A glycine in the loop between two helices is the most distinctive residue of this site: with no side chain, it leaves its backbone open to a partner. The target is an HTH cro/C1-type domain-containing protein from Halobacillus, and the binder is a nanobody.

Target sequence: MTSYFDDQVRKTIGRQIRNLRIELGLSQEELAFRVGIDRTYIGRIERGIANPKASLIYRMAYELKVEPAEIYVPIDEKPD

Starting nanobody: EVQLVESGGGLVQAGGSLRLSCVASGISLKGRPIAWYRQPPGNERDWVATINKRGTFYADSVKGRFTVSRDNAKNTLYLQMNSLEPEDTATYYCWDAINEIWGQGTLVTVSS

This is the structural model for those sequences.
Amino acid sequence: MTSYFDDQVRKTIGRQIRNLRIELGLSQEELAFRVGIDRTYIGRIERGIANPKASLIYRMAYELKVEPAEIYVPIDEKPD
Amino acid sequence: EVQLVESGGGLVQAGGSLRLSCVASGISLKGRPIAWYRQPPGNERDWVATINKRGTFYADSVKGRFTVSRDNAKNTLYLQMNSLEPEDTATYYCWDAINEIWGQGTLVTVSS
Repeated sequence: MTSYFDDQVRKTIGRQIRNLRIELGLSQEELAFRVGIDRTYIGRIERGIANPKASLIYRMAYELKVEPAEIYVPIDEKPD
Repeated sequence: EVQLVESGGGLVQAGGSLRLSCVASGISLKGRPIAWYRQPPGNERDWVATINKRGTFYADSVKGRFTVSRDNAKNTLYLQMNSLEPEDTATYYCWDAINEIWGQGTLVTVSS
């Protein structure tokens, strides 16, 4: 239960971050530069492999020009 | 196959204007998030402007001087560059964020 739920959370957040980045026309390199982290780590976040801290989510929301609540969308049981 | 082809670059004096074009094939630009980037000589690519279904967005360095637009009938993205400065010298690329496809680039040189 916990492992499955954690996986769904990571994939949901990661997919939403990717969608918001694409809407702004940003490459992963550009988002990483703005947020101040490694491009590889952005990729791991978007694929749902990394579990970013809340502080990083706030920084990402700022750079994506959204409120953090737009990243924390409802959990989807059918992730990509 | 998705392709993006930029054109309209050239040599221009400071204070001048240029209009760049990016013609897309293999995708429709209608409603699609498409961006302009630029790579100054010896530097990394920098974001310049984006058009998406919500509107247009600009880097602070070009805001008020550059305008991005698109012509859906011609499947073409434009970048109107006014009040050009030597610091605007770069190769300009269009970028399809969904497919992660770059164009070949068009060189803009702004002389003082």

Numbering runs sequentially along each chain and follows no antibody scheme. All structures and binding effects here come from computation, not measurement.

That glycine, target Gly25, lies against binder Ala35 and Ala97. Around it, binder Tyr37, Thr50 and Asn52 hydrogen-bond to the target's backbone, while binder Glu100 forms a salt bridge with target Arg18. Each mutant is built from and compared with the working design, the best so far.

## Mutant 1: positions 33 and 53

Pro33Lys with Lys53Asn makes predicted binding much weaker. In the working design, Pro33 of CDR1 rests on target Ile22 and Glu23, and Lys53 of CDR2 only grazes that glutamate. The mutant cannot be placed reliably, so its contacts are unknown. Lysine might seem a natural partner for Glu23, but its long, charged side chain may be a poor substitute for a compact ring against Ile22.

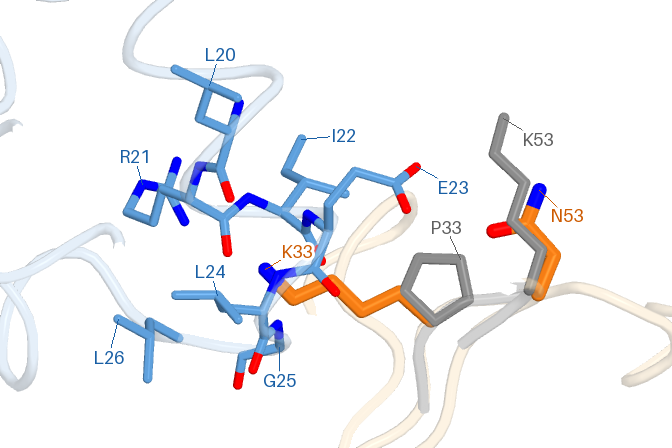
Pro33Lys and Lys53Asn overlaid on the working design's pose, with old side chains gray, new ones orange and target residues Leu20 to Leu26 blue. These views use one predicted model apiece and draw its polar contacts as dashes; the description keeps to bonds found in a majority of the models.

## Mutant 2: positions 33 and 50

Predicted affinity is far lower with Pro33Leu and Thr50Ser. Thr50, in CDR2, both lies against target Leu24 and hydrogen-bonds to its backbone. Serine keeps the hydroxyl but lacks the methyl group, while leucine at 33 is hydrophobic but bulkier than proline. No dependable complex emerges, and either change in shape could be responsible.

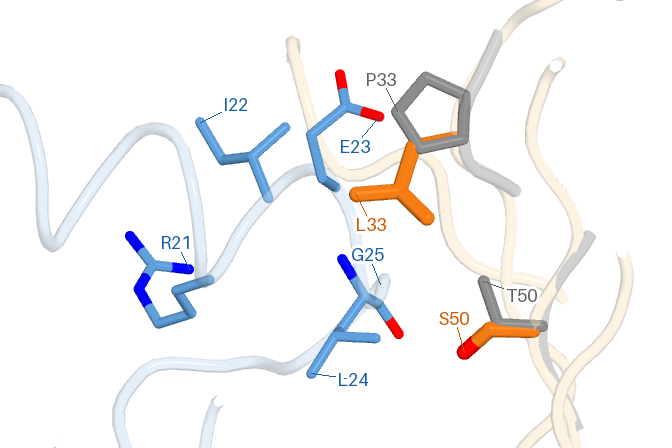
Pro33Leu and Thr50Ser superimposed on the working design's pose, beside target Arg21 to Gly25.

## Mutant 3: positions 33 and 97

Pro33Tyr and Ala97Leu leave the nanobody much less likely to bind, by the model. Ala97, in CDR3, sets its methyl against target Ile22 and Gly25. Both replacements add bulk where the chains already meet, which may hold them apart, though the mutant's position is too uncertain to confirm this.

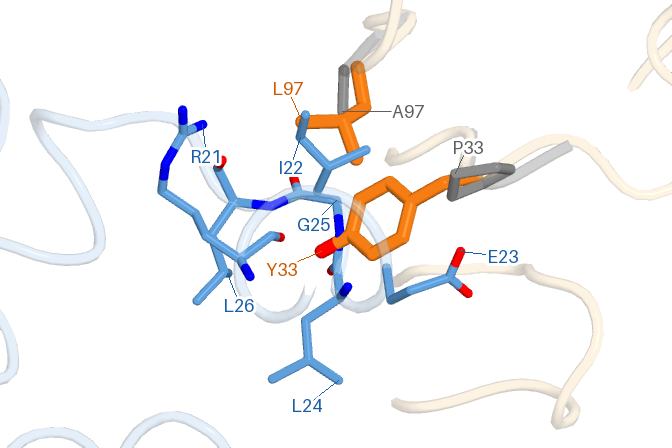
Pro33Tyr and Ala97Leu laid over the working design's pose, with target Arg21 to Leu26.

## Mutant 4: positions 35 and 100

The pairing of Ala35Pro and Glu100Arg is predicted to be very harmful. Arginine at 100, in CDR3, would turn an attraction to target Arg18 into repulsion. Proline at 35, in CDR1 opposite target Gly25, removes a backbone NH and could distort the binder's strand. Both explanations are plausible, and there is no trustworthy complex to distinguish them.

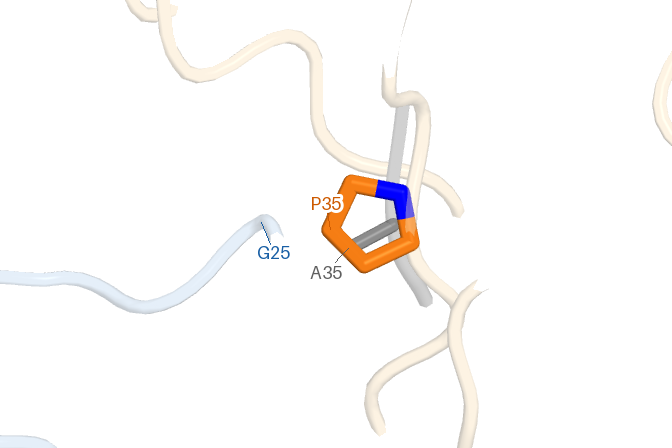
Ala35Pro beside target Gly25.

## Mutant 5: positions 35 and 52

With Ala35Leu and Asn52His, predicted binding is far weaker. Alanine already reaches target Gly25, so leucine probably lacks room. Asn52, in CDR2, hydrogen-bonds to the backbone of target Glu23; histidine can also donate such a bond, but with different reach and geometry. The model settles on no clear arrangement.

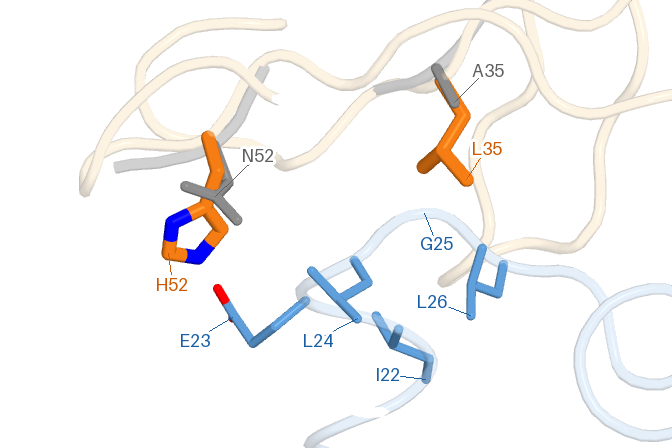
Ala35Leu and Asn52His overlaid on the working design's pose, near target Ile22 to Leu26.

## Mutant 6: positions 33 and 35

Pro33Ile plus Ala35Gly sharply lowers predicted affinity. Isoleucine puts a branched side chain where proline met target Ile22 and Glu23, and glycine deletes the methyl that covered target Gly25. The new contacts are uncertain, but the pair may crowd one spot, hollow out another, or simply loosen CDR1.

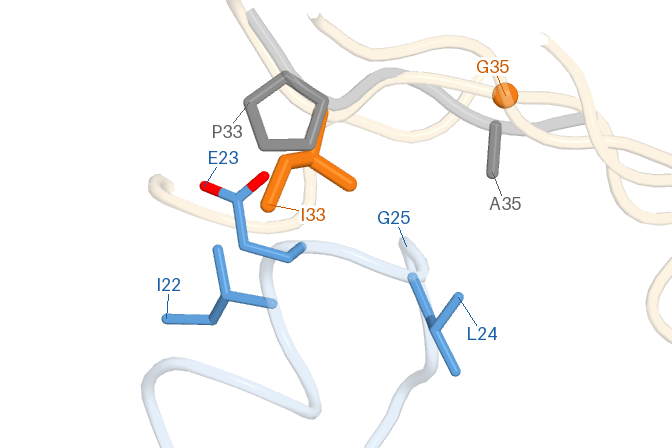
Pro33Ile and Ala35Gly placed on the working design's pose, with target Ile22 to Gly25.

## Mutant 7: positions 50 and 97

By the model, a mutant carrying Thr50Pro and Ala97Arg is far less likely to bind. Proline has no hydroxyl to offer the backbone of target Leu24, and arginine is probably too large for alanine's place against target Ile22 and Gly25. No convincing complex results, and the starting nanobody remains the working design.

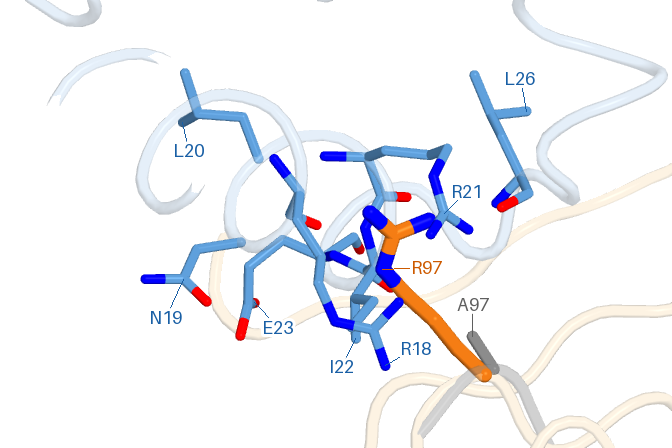
Ala97Arg superimposed on the working design's pose, among target Arg18 to Glu23 and Leu26.

## Mutant 8: positions 31 and 97

Gly31Asn with Ala97Gly makes predicted binding stronger, and both replacements enter the working design. Position 31, in CDR1, has no consistent target contact before or after. Without its methyl, residue 97 leaves target Gly25 and only brushes Arg18 and Ile22. Meanwhile binder Thr50 gains contact with Gly25, and binder Phe57 loses its contact with target Leu24. Removing the methyl may let the nanobody settle differently over the loop, although an indirect contribution from Asn31 cannot be excluded.

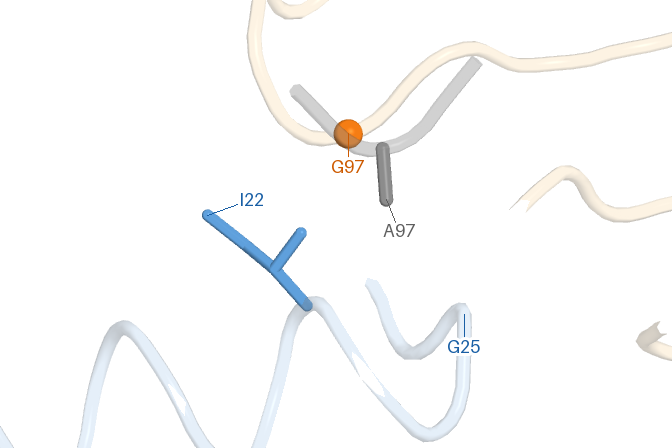
Ala97Gly beside target Ile22 and Gly25.

## Mutant 9: positions 33 and 52

Together, Pro33Ala and Asn52Leu are predicted to be severely harmful. Leucine's side chain cannot reproduce asparagine's hydrogen bond to the backbone of target Glu23, and alanine offers target Ile22 less surface than proline does. The mutant has no reliable placement, so either loss is only a candidate explanation.

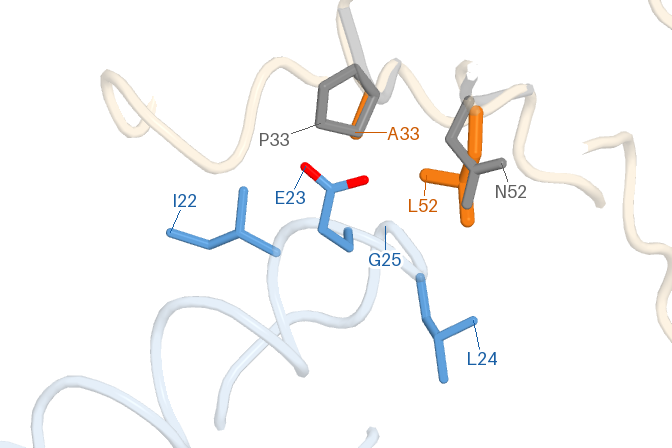
Pro33Ala and Asn52Leu laid over the working design's pose, near target Ile22 to Gly25.

## Mutant 10: positions 53 and 97

Predicted affinity falls steeply after Lys53Thr and Gly97Arg. Lys53 makes no lasting target contact in the working design, which turns suspicion toward position 97. Arginine there would bring bulk to target Ile22 and positive charge near target Arg18, though the model cannot say where this mutant sits.

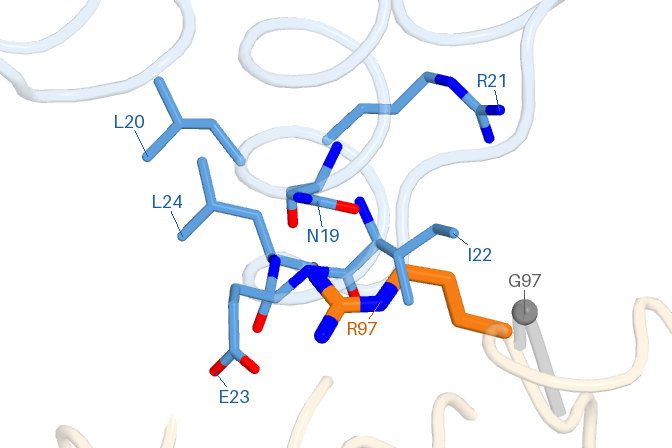
Gly97Arg overlaid on the working design's pose, with target Asn19 to Leu24.

## Mutant 11: positions 34 and 98

Ile34Val and Ile98Glu give much weaker predicted binding. Ile34, in CDR1, has no regular contact with the target, and Ile98, in CDR3, only skims target Arg18 and Ile22. These contacts do not explain the result, and the new ones are unresolved. A carboxylate beside hydrophobic Ile22 could be costly, as could altered packing within the nanobody.

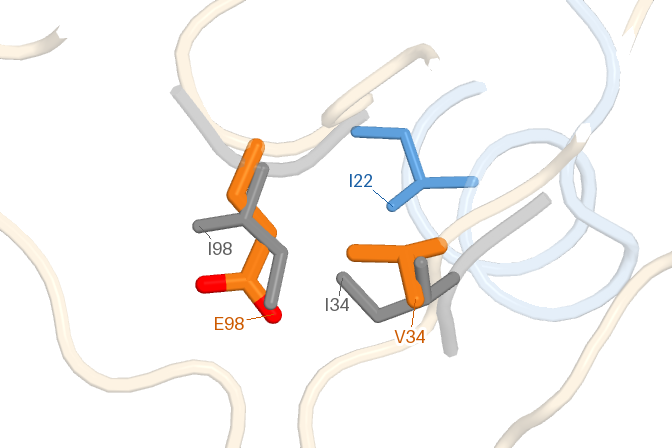
Ile34Val and Ile98Glu, shown with target Ile22.

## Mutant 12: positions 95 and 100

After Trp95Glu and Glu100Trp, the model finds binding much less likely. In the working design, Trp95 of CDR3 spreads across target Gly25, Leu26 and Ser27. Glutamate cannot supply that broad aromatic surface, and tryptophan at 100 cannot form the salt bridge to target Arg18. Either loss might explain why no well-defined complex appears.

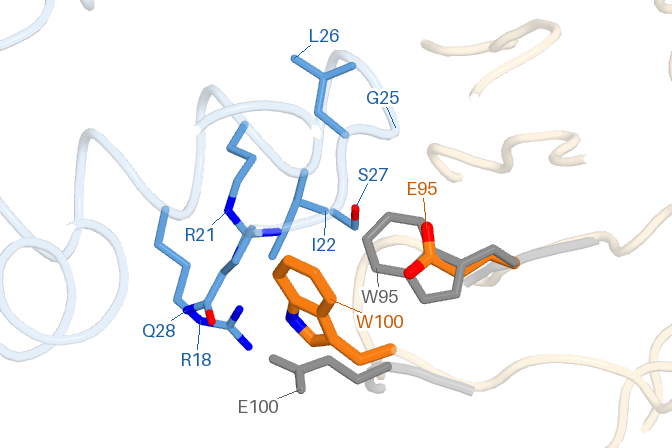
Trp95Glu and Glu100Trp placed on the working design's pose, with target Arg18, Arg21, Ile22 and Gly25 to Gln28.

## Mutant 13: positions 57 and 98

Predicted affinity is higher with Phe57Thr and Ile98Met, so both are carried forward. Neither phenylalanine nor threonine at 57, in CDR2, keeps a steady hold on the target, and methionine at 98 touches target Arg18 and Ile22 as lightly as isoleucine did. The differences lie elsewhere: binder Glu100 gains a salt bridge with target Arg21, while binder Glu44 comes near the like-charged target Glu29. The new attraction may outweigh that repulsion, but neither replacement can be credited alone.

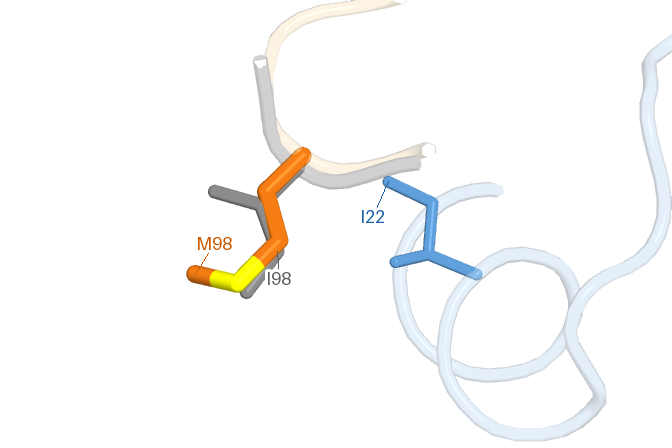
Ile98Met beside target Ile22.

## Mutant 14: positions 97 and 98

Combining Gly97Thr and Met98Leu is predicted to be highly harmful. Both original residues lie at the fringe of target Arg18 and Ile22, and the mutant's contacts cannot be assigned. Threonine may overfill the space at 97, or branched leucine may adapt less easily than flexible methionine.

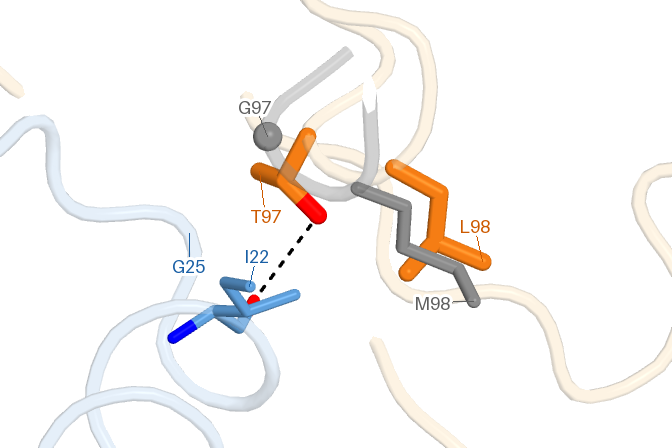
Gly97Thr and Met98Leu, shown with target Ile22 and Gly25.

## Mutant 15: positions 33 and 97

Pro33Trp and Gly97Ser greatly weaken predicted binding. Tryptophan is probably too large for proline's seat on target Ile22 and Glu23, and even serine adds bulk at 97. With the two changed together and no credible complex, it remains open whether serine alone would be tolerated.

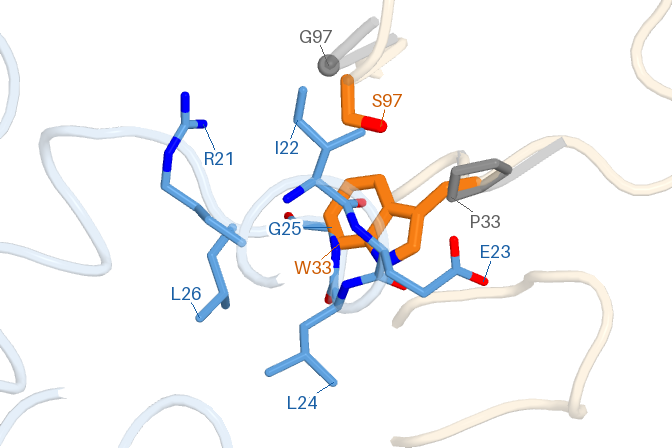
Pro33Trp and Gly97Ser superimposed on the working design's pose, near target Arg21 to Leu26.

## Mutant 16: positions 34 and 99

Ile34Leu and Asn99Ser are jointly predicted to be helpful, and both are kept. Neither position, in CDR1 and CDR3 respectively, contacts the target consistently before or after. Yet binder Tyr37 now leans on target Glu30 and binder Trp95 reaches target Ile22, while binder Trp47 loses contact with target Leu26. The effect is presumably indirect, perhaps a small change in how the nanobody supports its contact residues.

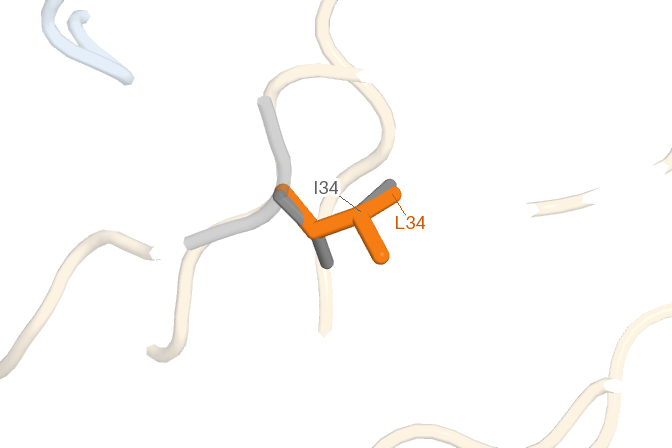
Ile34Leu, with no target residue near enough to be drawn.

## What the predictions favor

Mutant 16 is the best design overall, with a confidently modelled interface and far stronger predicted binding than the start. It carries Gly31Asn, Ile34Leu, Phe57Thr, Ala97Gly, Ile98Met and Asn99Ser.

Final sequence: EVQLVESGGGLVQAGGSLRLSCVASGISLKNRPLAWYRQPPGNERDWVATINKRGTTYADSVKGRFTVSRDNAKNTLYLQMNSLEPEDTATYYCWDGMSEIWGQGTLVTVSS

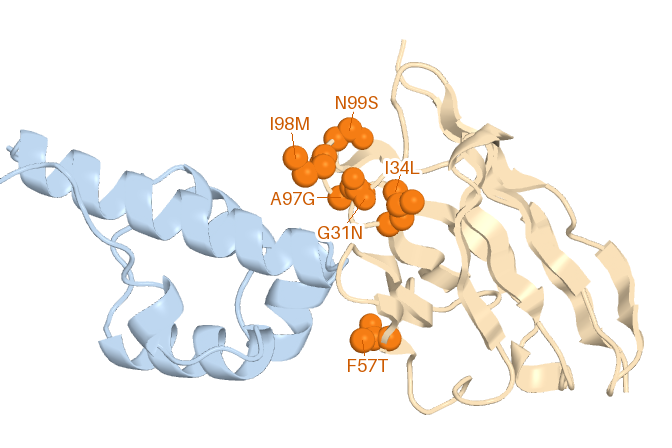
The whole final complex, with the target pale blue, the binder pale orange and side chains that differ from the start as orange spheres.

The predictions favor a close fit around target Ile22 to Ser27. Compact binder residues provide it: Pro33 on Ile22 and Glu23, and Ala35 on Gly25, with glycine at 97 apparently leaving room. Polar binder side chains hydrogen-bond to the target's backbone: Asn52 at Glu23, Thr50 at Leu24, and Tyr37 at Gly25 and Ser27.

Broad aromatic side chains surround these. Binder Trp95 covers target Ile22 and Gly25 to Ser27, while framework Trp47 and Trp102 meet target Glu30 and Ser27 respectively. At the edge, an acidic residue at binder position 100 suits target Arg18 and Arg21 despite nearby target Glu46, and binder Met98 makes a backbone hydrogen bond to Arg18.

Every replacement comes paired with another, and the framework aromatics are never varied, so these preferences are inferences. The predicted gains come from pairs that trim position 97 or alter residues with little direct contact, though such peripheral changes are not always safe. The predictions argue against replacing Pro33 or Ala35, adding bulk at 97, disturbing the hydrogen-bonding side chains at 50 and 52, or giving up the aromatic ring at 95 and the negative charge at 100.